# Designing a nanobody against an ACT domain-containing protein

Target, an ACT domain-containing protein from unclassified Gemmatimonadota: MKQARTVTVRLEEELLTLGRACGVLRRHNLPIRDFAVVSNGHPGTWKLSCVIEAEDAALKGLVLQINNVIGVRETTVTPSFLSEVS

Starting nanobody, numbered sequentially along the chain: QVQLQESGGGLVQAGSSLRLACAATGSFERILESGWYRQAPGKQRGMVAIIYSDGDPIYADSVKGRFTISRDNAKNTVYLQMNSLKPEDTATYYCHALYKTPPPGGYRIRQYWGQGTQVTVSS

Predicted complex (target, then binder):
Amino acid sequence: MKQARTVTVRLEEELLTLGRACGVLRRHNLPIRDFAVVSNGHPGTWKLSCVIEAEDAALKGLVLQINNVIGVRETTVTPSFLSEVS
Amino acid sequence: QVQLQESGGGLVQAGSSLRLACAATGSFERILESGWYRQAPGKQRGMVAIIYSDGDPIYADSVKGRFTISRDNAKNTVYLQMNSLKPEDTATYYCHALYKTPPPGGYRIRQYWGQGTQVTVSS
């Protein structure tokens, strides 16, 4: 079942890191809306956010691959996956 | 927050063994995976070994059969046993981990790195 989720990535303030994270997004080719990158009061990092509507397994795979990018600090998905409740 | 601290690096001769340790402290976060990456000067940081939360390991081709990753959950420590060391294994070795932070508010993964420990293998 597809569900829209907000994906938030906190990453080091470095264009190469941002480019690599966007490369992961492109390779997964999931439909993305509300894409934004802001510095928002956290020195040394950027916040990348987007909304993705996808199957849980596909989005979970994307999130894991984003966290293989050196310089990504944290990824949050809201609401959580059903399989992660317990 | 999690902090990762590597130990066990040093200078050894080719053919020798070393055991790296990476102790994790500071958080009640749930581990998803941990492992070791290495970086030689002028090269990209590359995966050496990963151990998943279920204990399943994967290895870079260049270290298969020589290196073994293991985890002691009681000590929150990941080990890399490095046997039959070669000069090409010379690098800074970095501990790496992905942790899942418990709810509320969603699914959250955090990536942590250690400061690195130098391994130098002389011929």
């Amino acid at each position: 079942m597809k569900q829209a989720r907000t994906v938030t990535v906190r990453l080091e303030e470095e264009l190469l890191t941002l480019g690599r994270a966007c490369g992961v997004l492109r390779r997964h080719n999931l439909p993305i809306r509300d894409f934004a990158v802001v510095s928002n009061g956290h020195p040394g990092t950027w916040k990348l956010s987007c909304v993705i509507e996808a199957e849980d397994a596909a989005l979970k795979g994307l999130v894991l691959q984003i966290n293989n990018v050196i310089g990504v600090r944290e990824t949050t998905v809201t609401p959580s996956f059903l399989s992660e409740v317990s | 927050q999690v902090q990762l601290q590597e130990s066990g690096g040093g200078l050894v001769q080719a053919g020798s063994s070393l055991r790296l340790a990476c102790a994790a402290t500071g958080s009640f976060e749930r581990i998803l995976e941990s492992g070791w990456y290495r970086q030689a000067p002028g090269k990209q940081r590359g995966m050496v070994a990963i151990i998943y939360s279920d204990g399943d390991p994967i290895y870079a081709d260049s270290v298969k059969g020589r290196f073994t990753i293991s985890r002691d959950n009681a000590k929150n420590t990941v080990y890399l046993q490095m046997n039959s060391l070669k000069p090409e294994d010379t690098a800074t070795y970095y501990c790496h981990a992905l942790y899942k932070t418990p709810p509320p508010g969603g699914y959250r993964i955090r990536q942590y790195w250690g400061q690195g420990t130098q391994v130098t293998v002389s011929s």

All structures and effects described here came from computation, and none was measured in the laboratory.

## Round 1: G105Q+Y107R

G105Q+Y107R, in the binder's CDR3 loop, was predicted to be deleterious. The pair replaced a flexible glycine and an aromatic ring with long polar side chains. Neither the variant nor the starting design could be placed reliably on the target, so no contacts explained the difference. The start remained the incumbent, the best design so far.

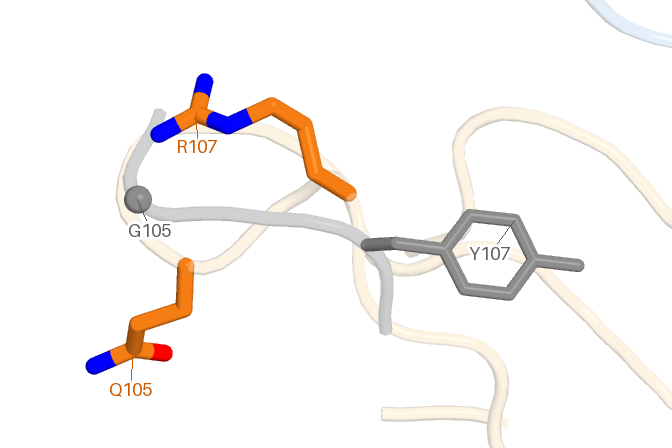
G105Q+Y107R in superposed binders, with old side chains gray, new ones orange and no target residue (blue in the close-ups) near enough to draw. In every panel, a dashed line is a polar contact in that particular model; the text counts only contacts that most of the models share.

## Round 2: E33M+L98F

E33M+L98F was computed to be unfavorable. It removed a charge from CDR1 and enlarged a hydrophobic side chain in CDR3, but the binding geometry stayed uncertain. The pair was dropped.

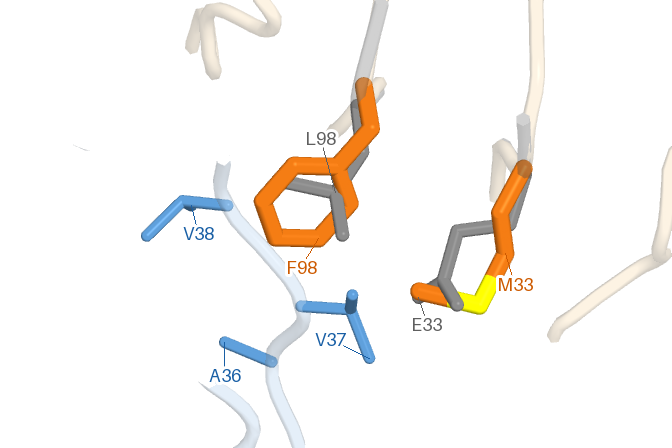
E33M+L98F in superposed binders, with target A36, V37 and V38.

## Round 3: G106D

For G106D, the prediction was deleterious. Aspartate added a charge to CDR3 and restricted its backbone, but without a dependable model of the complex, neither effect could be blamed. G106 stayed.

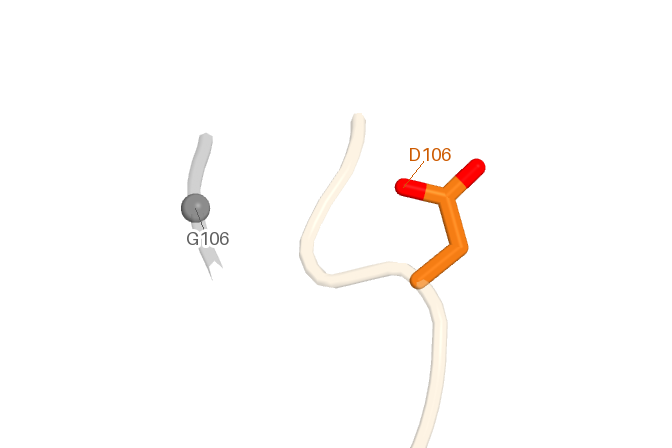
G106D in superposed binders, with no target residue near enough to draw.

## Round 4: Y107K+I109H+Q111N

Y107K+I109H+Q111N was predicted to be deleterious. This more polar CDR3 also lacked a credible placement on the target, and the start was retained.

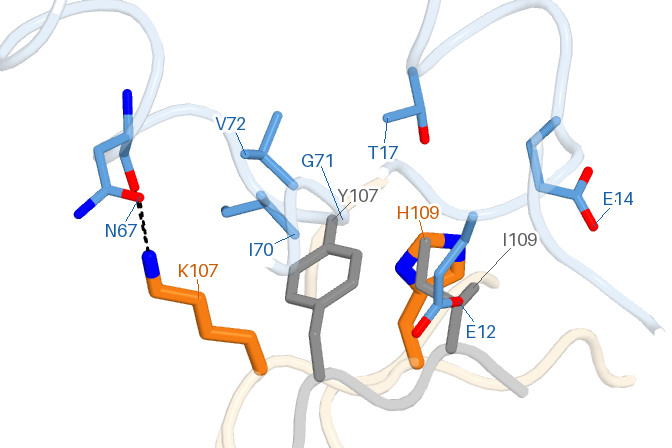
Y107K and I109H in superposed binders, with target residues including N67, I70 and V72.

## Round 5: Y107M+I109S

Y107M+I109S was computed to be unfavorable. The replacements removed a ring and a branched hydrophobic side chain from CDR3. No trustworthy interface emerged, and both were discarded.

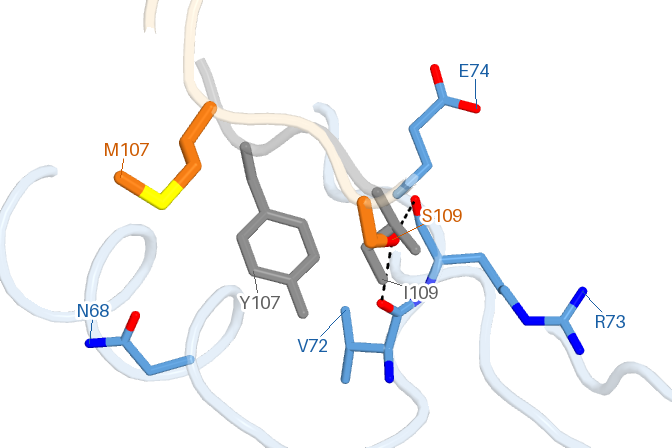
Y107M+I109S in superposed binders, with target N68, V72, R73 and E74.

## Round 6: G106L+Y107L

With G106L+Y107L, the computed effect was unfavorable. Adjacent leucines gave CDR3 a greasy patch but no well-defined docking site, leaving the start as the incumbent.

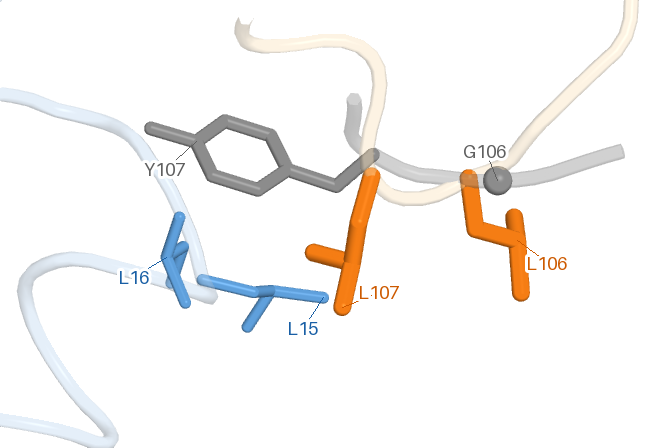
G106L+Y107L in superposed binders, with target L15 and L16.

## Round 7: R108T+I109V

R108T+I109V was predicted to be beneficial. With these shorter CDR3 side chains, the previously unplaced binder took up a defined position. Its T108 lay against target E74 and T76 and hydrogen-bonded to T76. Its V109 rested on the target's helical V63 and formed a backbone hydrogen bond with target T75.

Target residues 73–79 form a strand, and CDR3 appeared to pair with its edge. Threonine and valine are compact, β-branched residues that favor an extended backbone, which may explain the fit. The pair entered the incumbent together, their separate contributions unknown.

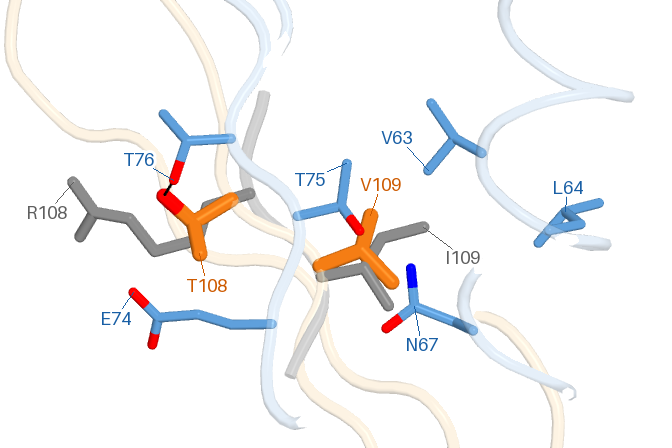
R108T+I109V, with target residues including V63, E74, T75 and T76.

## Round 8: L98I+G105Y+Q111P

L98I+G105Y+Q111P, all in CDR3, was computed to be favorable. Binder L98 had contacted target N67, whereas I98 also reached L64 on the same helix. Y105, like the glycine before it, only grazed the target strand.

Binder Q111 had touched target N67 and hydrogen-bonded to the backbones of N67, V69, V72 and R73. Proline, which cannot donate hydrogen bonds, lost these bonds and nestled against N67, V72 and R73. Elsewhere, binder L32 and Y52 closed onto target L64, and binder H96 bonded to the N67 backbone. Better burial of L64 and a stiffer loop plausibly outweighed the losses. All three replacements were carried forward.

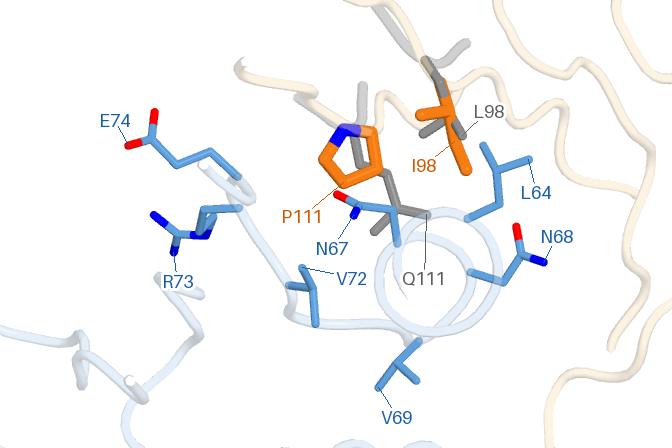
L98I and Q111P, with target residues including L64, N67, V72 and R73.

## Round 9: Y107N+T108Y

Y107N+T108Y was predicted to be strongly deleterious. In the incumbent, CDR3 residue Y107 lay on target V77 and paired with its backbone, while T108 contacted target E74 and bonded to T76. The variant had no reliable binding mode. Losing the ring at 107, adding bulk at 108, or both may have disturbed the strand pairing. The incumbent stood.

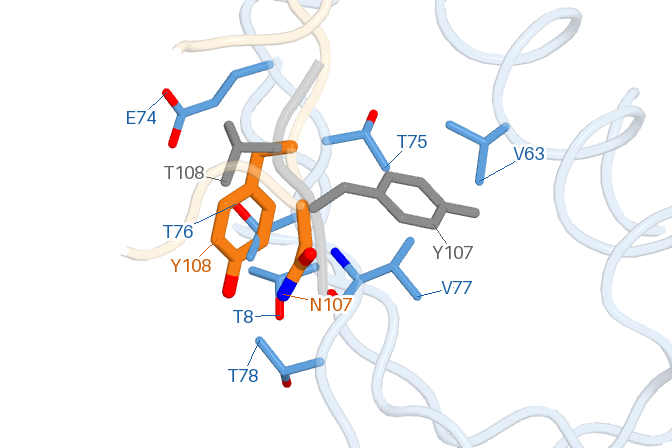
Y107N+T108Y superposed on the incumbent, with target residues including E74, T76 and V77.

## Round 10: I50V+Y52R

In CDR2, I50V+Y52R was predicted to be neutral. The smaller V50 lost a faint contact with target N68, while R52 leaned on target L64 as the tyrosine had. Arginine's long hydrocarbon stem could probably stand in for the ring. The pair was not adopted.

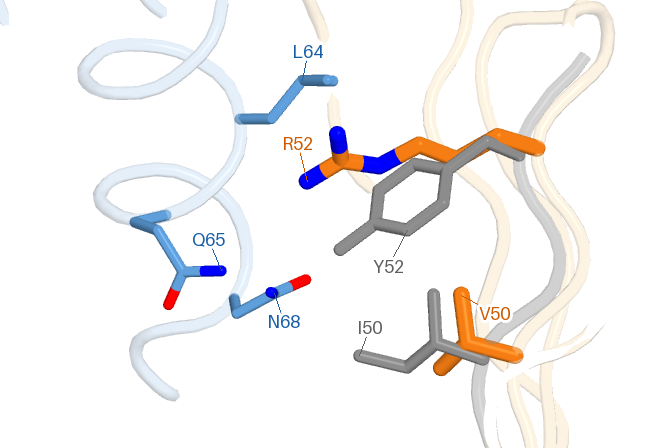
I50V+Y52R, with target L64, Q65 and N68.

## Round 11: E29D+K100E

The computed effect of E29D+K100E was favorable. Binder position 29, in CDR1, made no lasting target contact with either acid. In CDR3, K100 had made none either, but E100 brushed target K60, and binder Y105 now settled against target P79. Reversing the charge near a lysine was the likelier source of the gain, though it was not tested alone. Both replacements were kept.

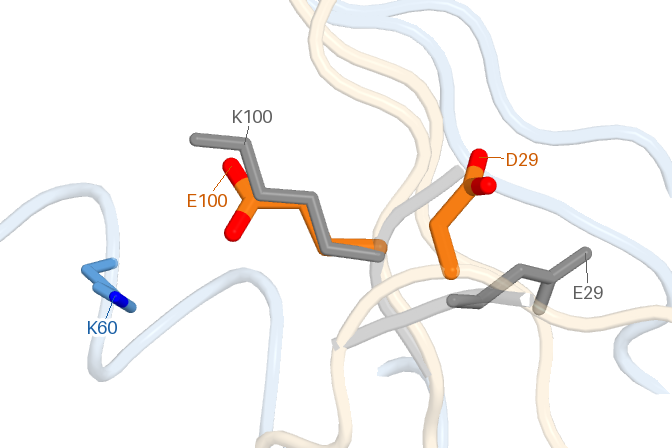
E29D+K100E, with target K60.

## Round 12: E33D+I50L+G106A

E33D+I50L+G106A was computed to be highly unfavorable. Binder D33 in CDR1 still skimmed target L64 and N68, and L50 in CDR2 still skimmed N68. In CDR3, A106 pressed on target T78, where glycine had only lightly touched V77, T78 and P79. Binder H96 switched its hydrogen bond from the target's N67 backbone to N68.

These modest shifts did not explain so large a loss. The loop may need glycine's flexibility at 106, but that replacement was not isolated. The incumbent was unchanged.

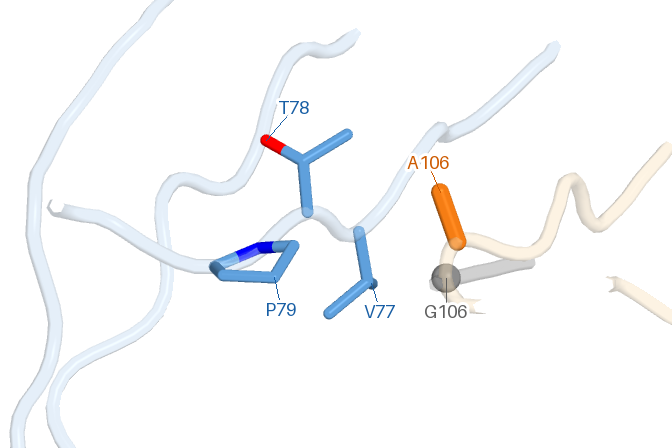
G106A, with target V77, T78 and P79.

## Round 13: Y107M+T108Y+R110Y

For Y107M+T108Y+R110Y, the prediction was severely deleterious. Besides altering the CDR3 residues that met target V77 and T76, it removed the salt bridge from binder R110 to target E74, which tyrosine cannot form. The complex could no longer be modelled with confidence, and the set was rejected. T108Y was shared with round 9, making it a suspect, although Y107 was replaced both times too.

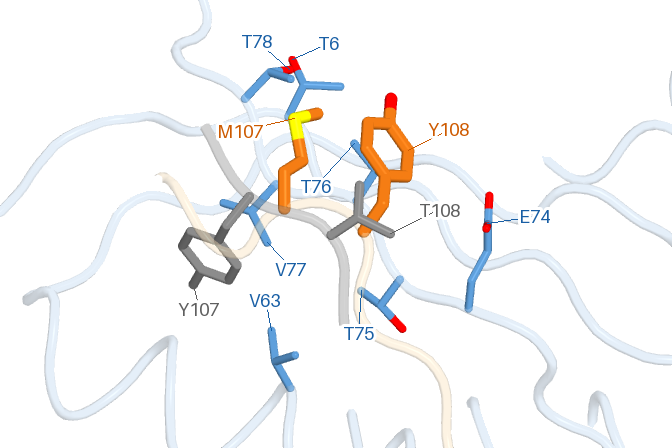
Y107M and T108Y superposed on the incumbent, with target residues including E74, T76 and V77.

## Round 14: Y52M+V109E

Y52M+V109E was predicted to be strongly deleterious, and the variant lost its defined placement. Binder Y52 had covered target L64, while V109 had sat against target V63 and N67 and paired with the T75 backbone. Since position 52 had tolerated arginine in round 10, the likelier problem was forcing a charged glutamate against hydrophobic V63. Neither replacement was kept.

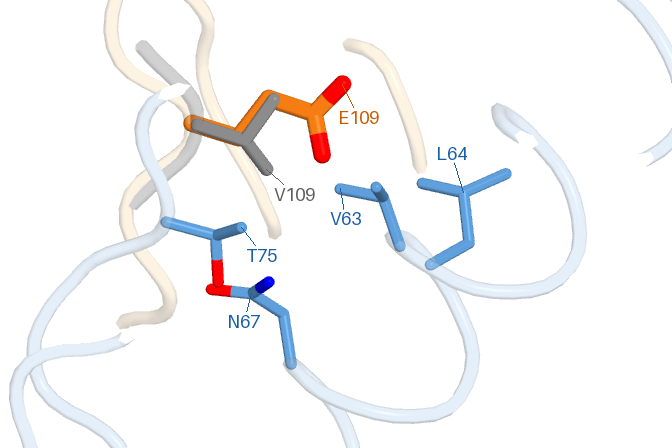
V109E superposed on the incumbent, with target V63, L64, N67 and T75.

## Round 15: E33L

E33L, in CDR1, was predicted to be neutral. Glutamate had grazed target L64 and N68, and leucine grazed only N68, suggesting that this peripheral position mattered little. Binder H96 again traded the target's N67 backbone for N68, so that switch alone probably did not account for round 12. E33 stayed.

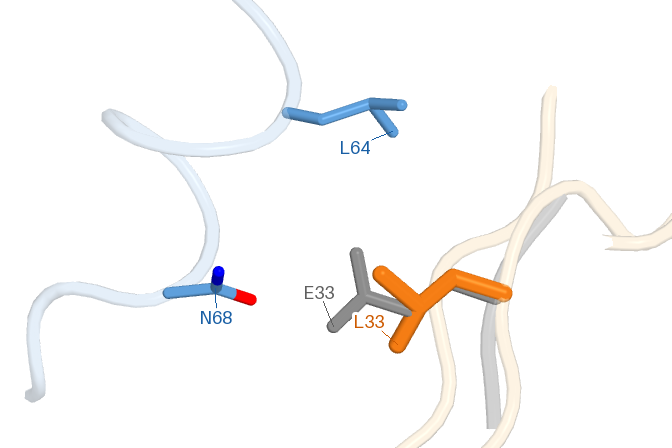
E33L, with target L64 and N68.

## Round 16: P103L

P103L was computed to be favorable. This CDR3 proline had made no persistent target contact, and leucine only just reached target T76. Binder H96, however, gained a hydrogen bond to target N68 while keeping its bond to the N67 backbone. Removing a rigid proline may have helped indirectly by letting the loop settle. The variant became the incumbent.

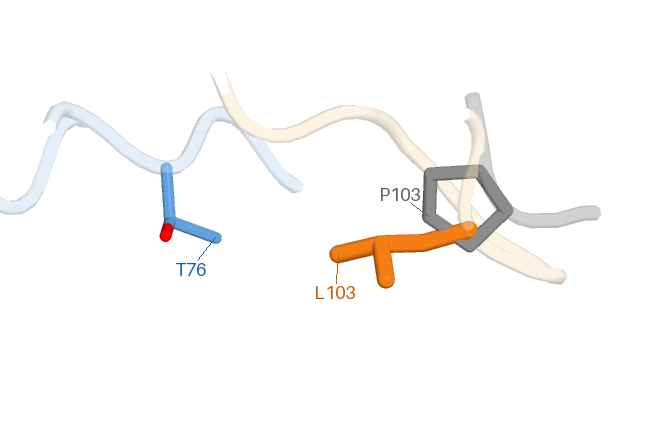
P103L, with target T76.

## The resulting design

The best design carried E29D+L98I+K100E+P103L+G105Y+R108T+I109V+Q111P. It was predicted to be far better than the start, with a confidently modelled interface.

Its sequence: QVQLQESGGGLVQAGSSLRLACAATGSFDRILESGWYRQAPGKQRGMVAIIYSDGDPIYADSVKGRFTISRDNAKNTVYLQMNSLKPEDTATYYCHAIYETPLPYGYTVRPYWGQGTQVTVSS

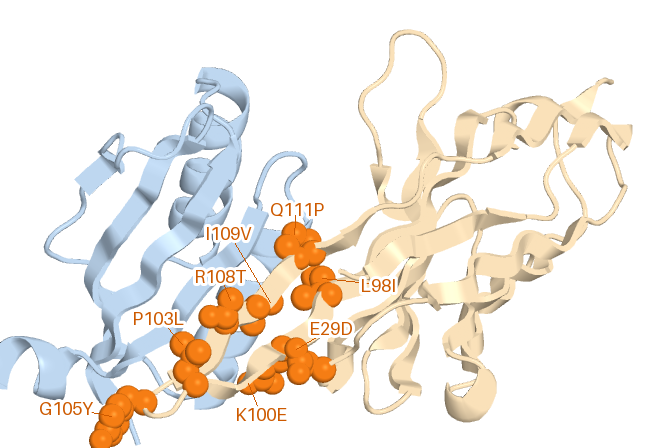
The final complex, with the target pale blue, the binder pale orange and side chains differing from the start as orange spheres.

## What this target wants from a binder

The predictions favored a CDR3 that ran along the target's edge strand, with binder Y107 and V109 pairing with the backbones of V77 and T75. The preferred side chains were a ring at 107 against target K60 and V77, a compact hydroxyl-bearing residue at 108 beside T76, a small hydrophobe at 109 against V63, and a positive charge at 110 for E74. Binder Y105, on target P79 and L82, and P111, on N67 and R73, flanked this segment.

On the target helix, the models favored nonpolar cover for L64, supplied by binder L32, Y52 and I98, and hydrogen-bonding partners for N68, supplied by H96 and Y37. An acid at binder 100 suited target K60, with which it formed a salt bridge in the final model, although binder R30 left a like charge nearby. Framework R45 and W113 covered the target's loop residue I70, and leucine was preferred to proline at binder 103.

The predictions argued against a side chain at 106, bulk at 108, an acid at 109 and the loss of Y107 or R110. Most of these warnings rested on combined replacements, so they applied more firmly to the segment as a whole than to any single position.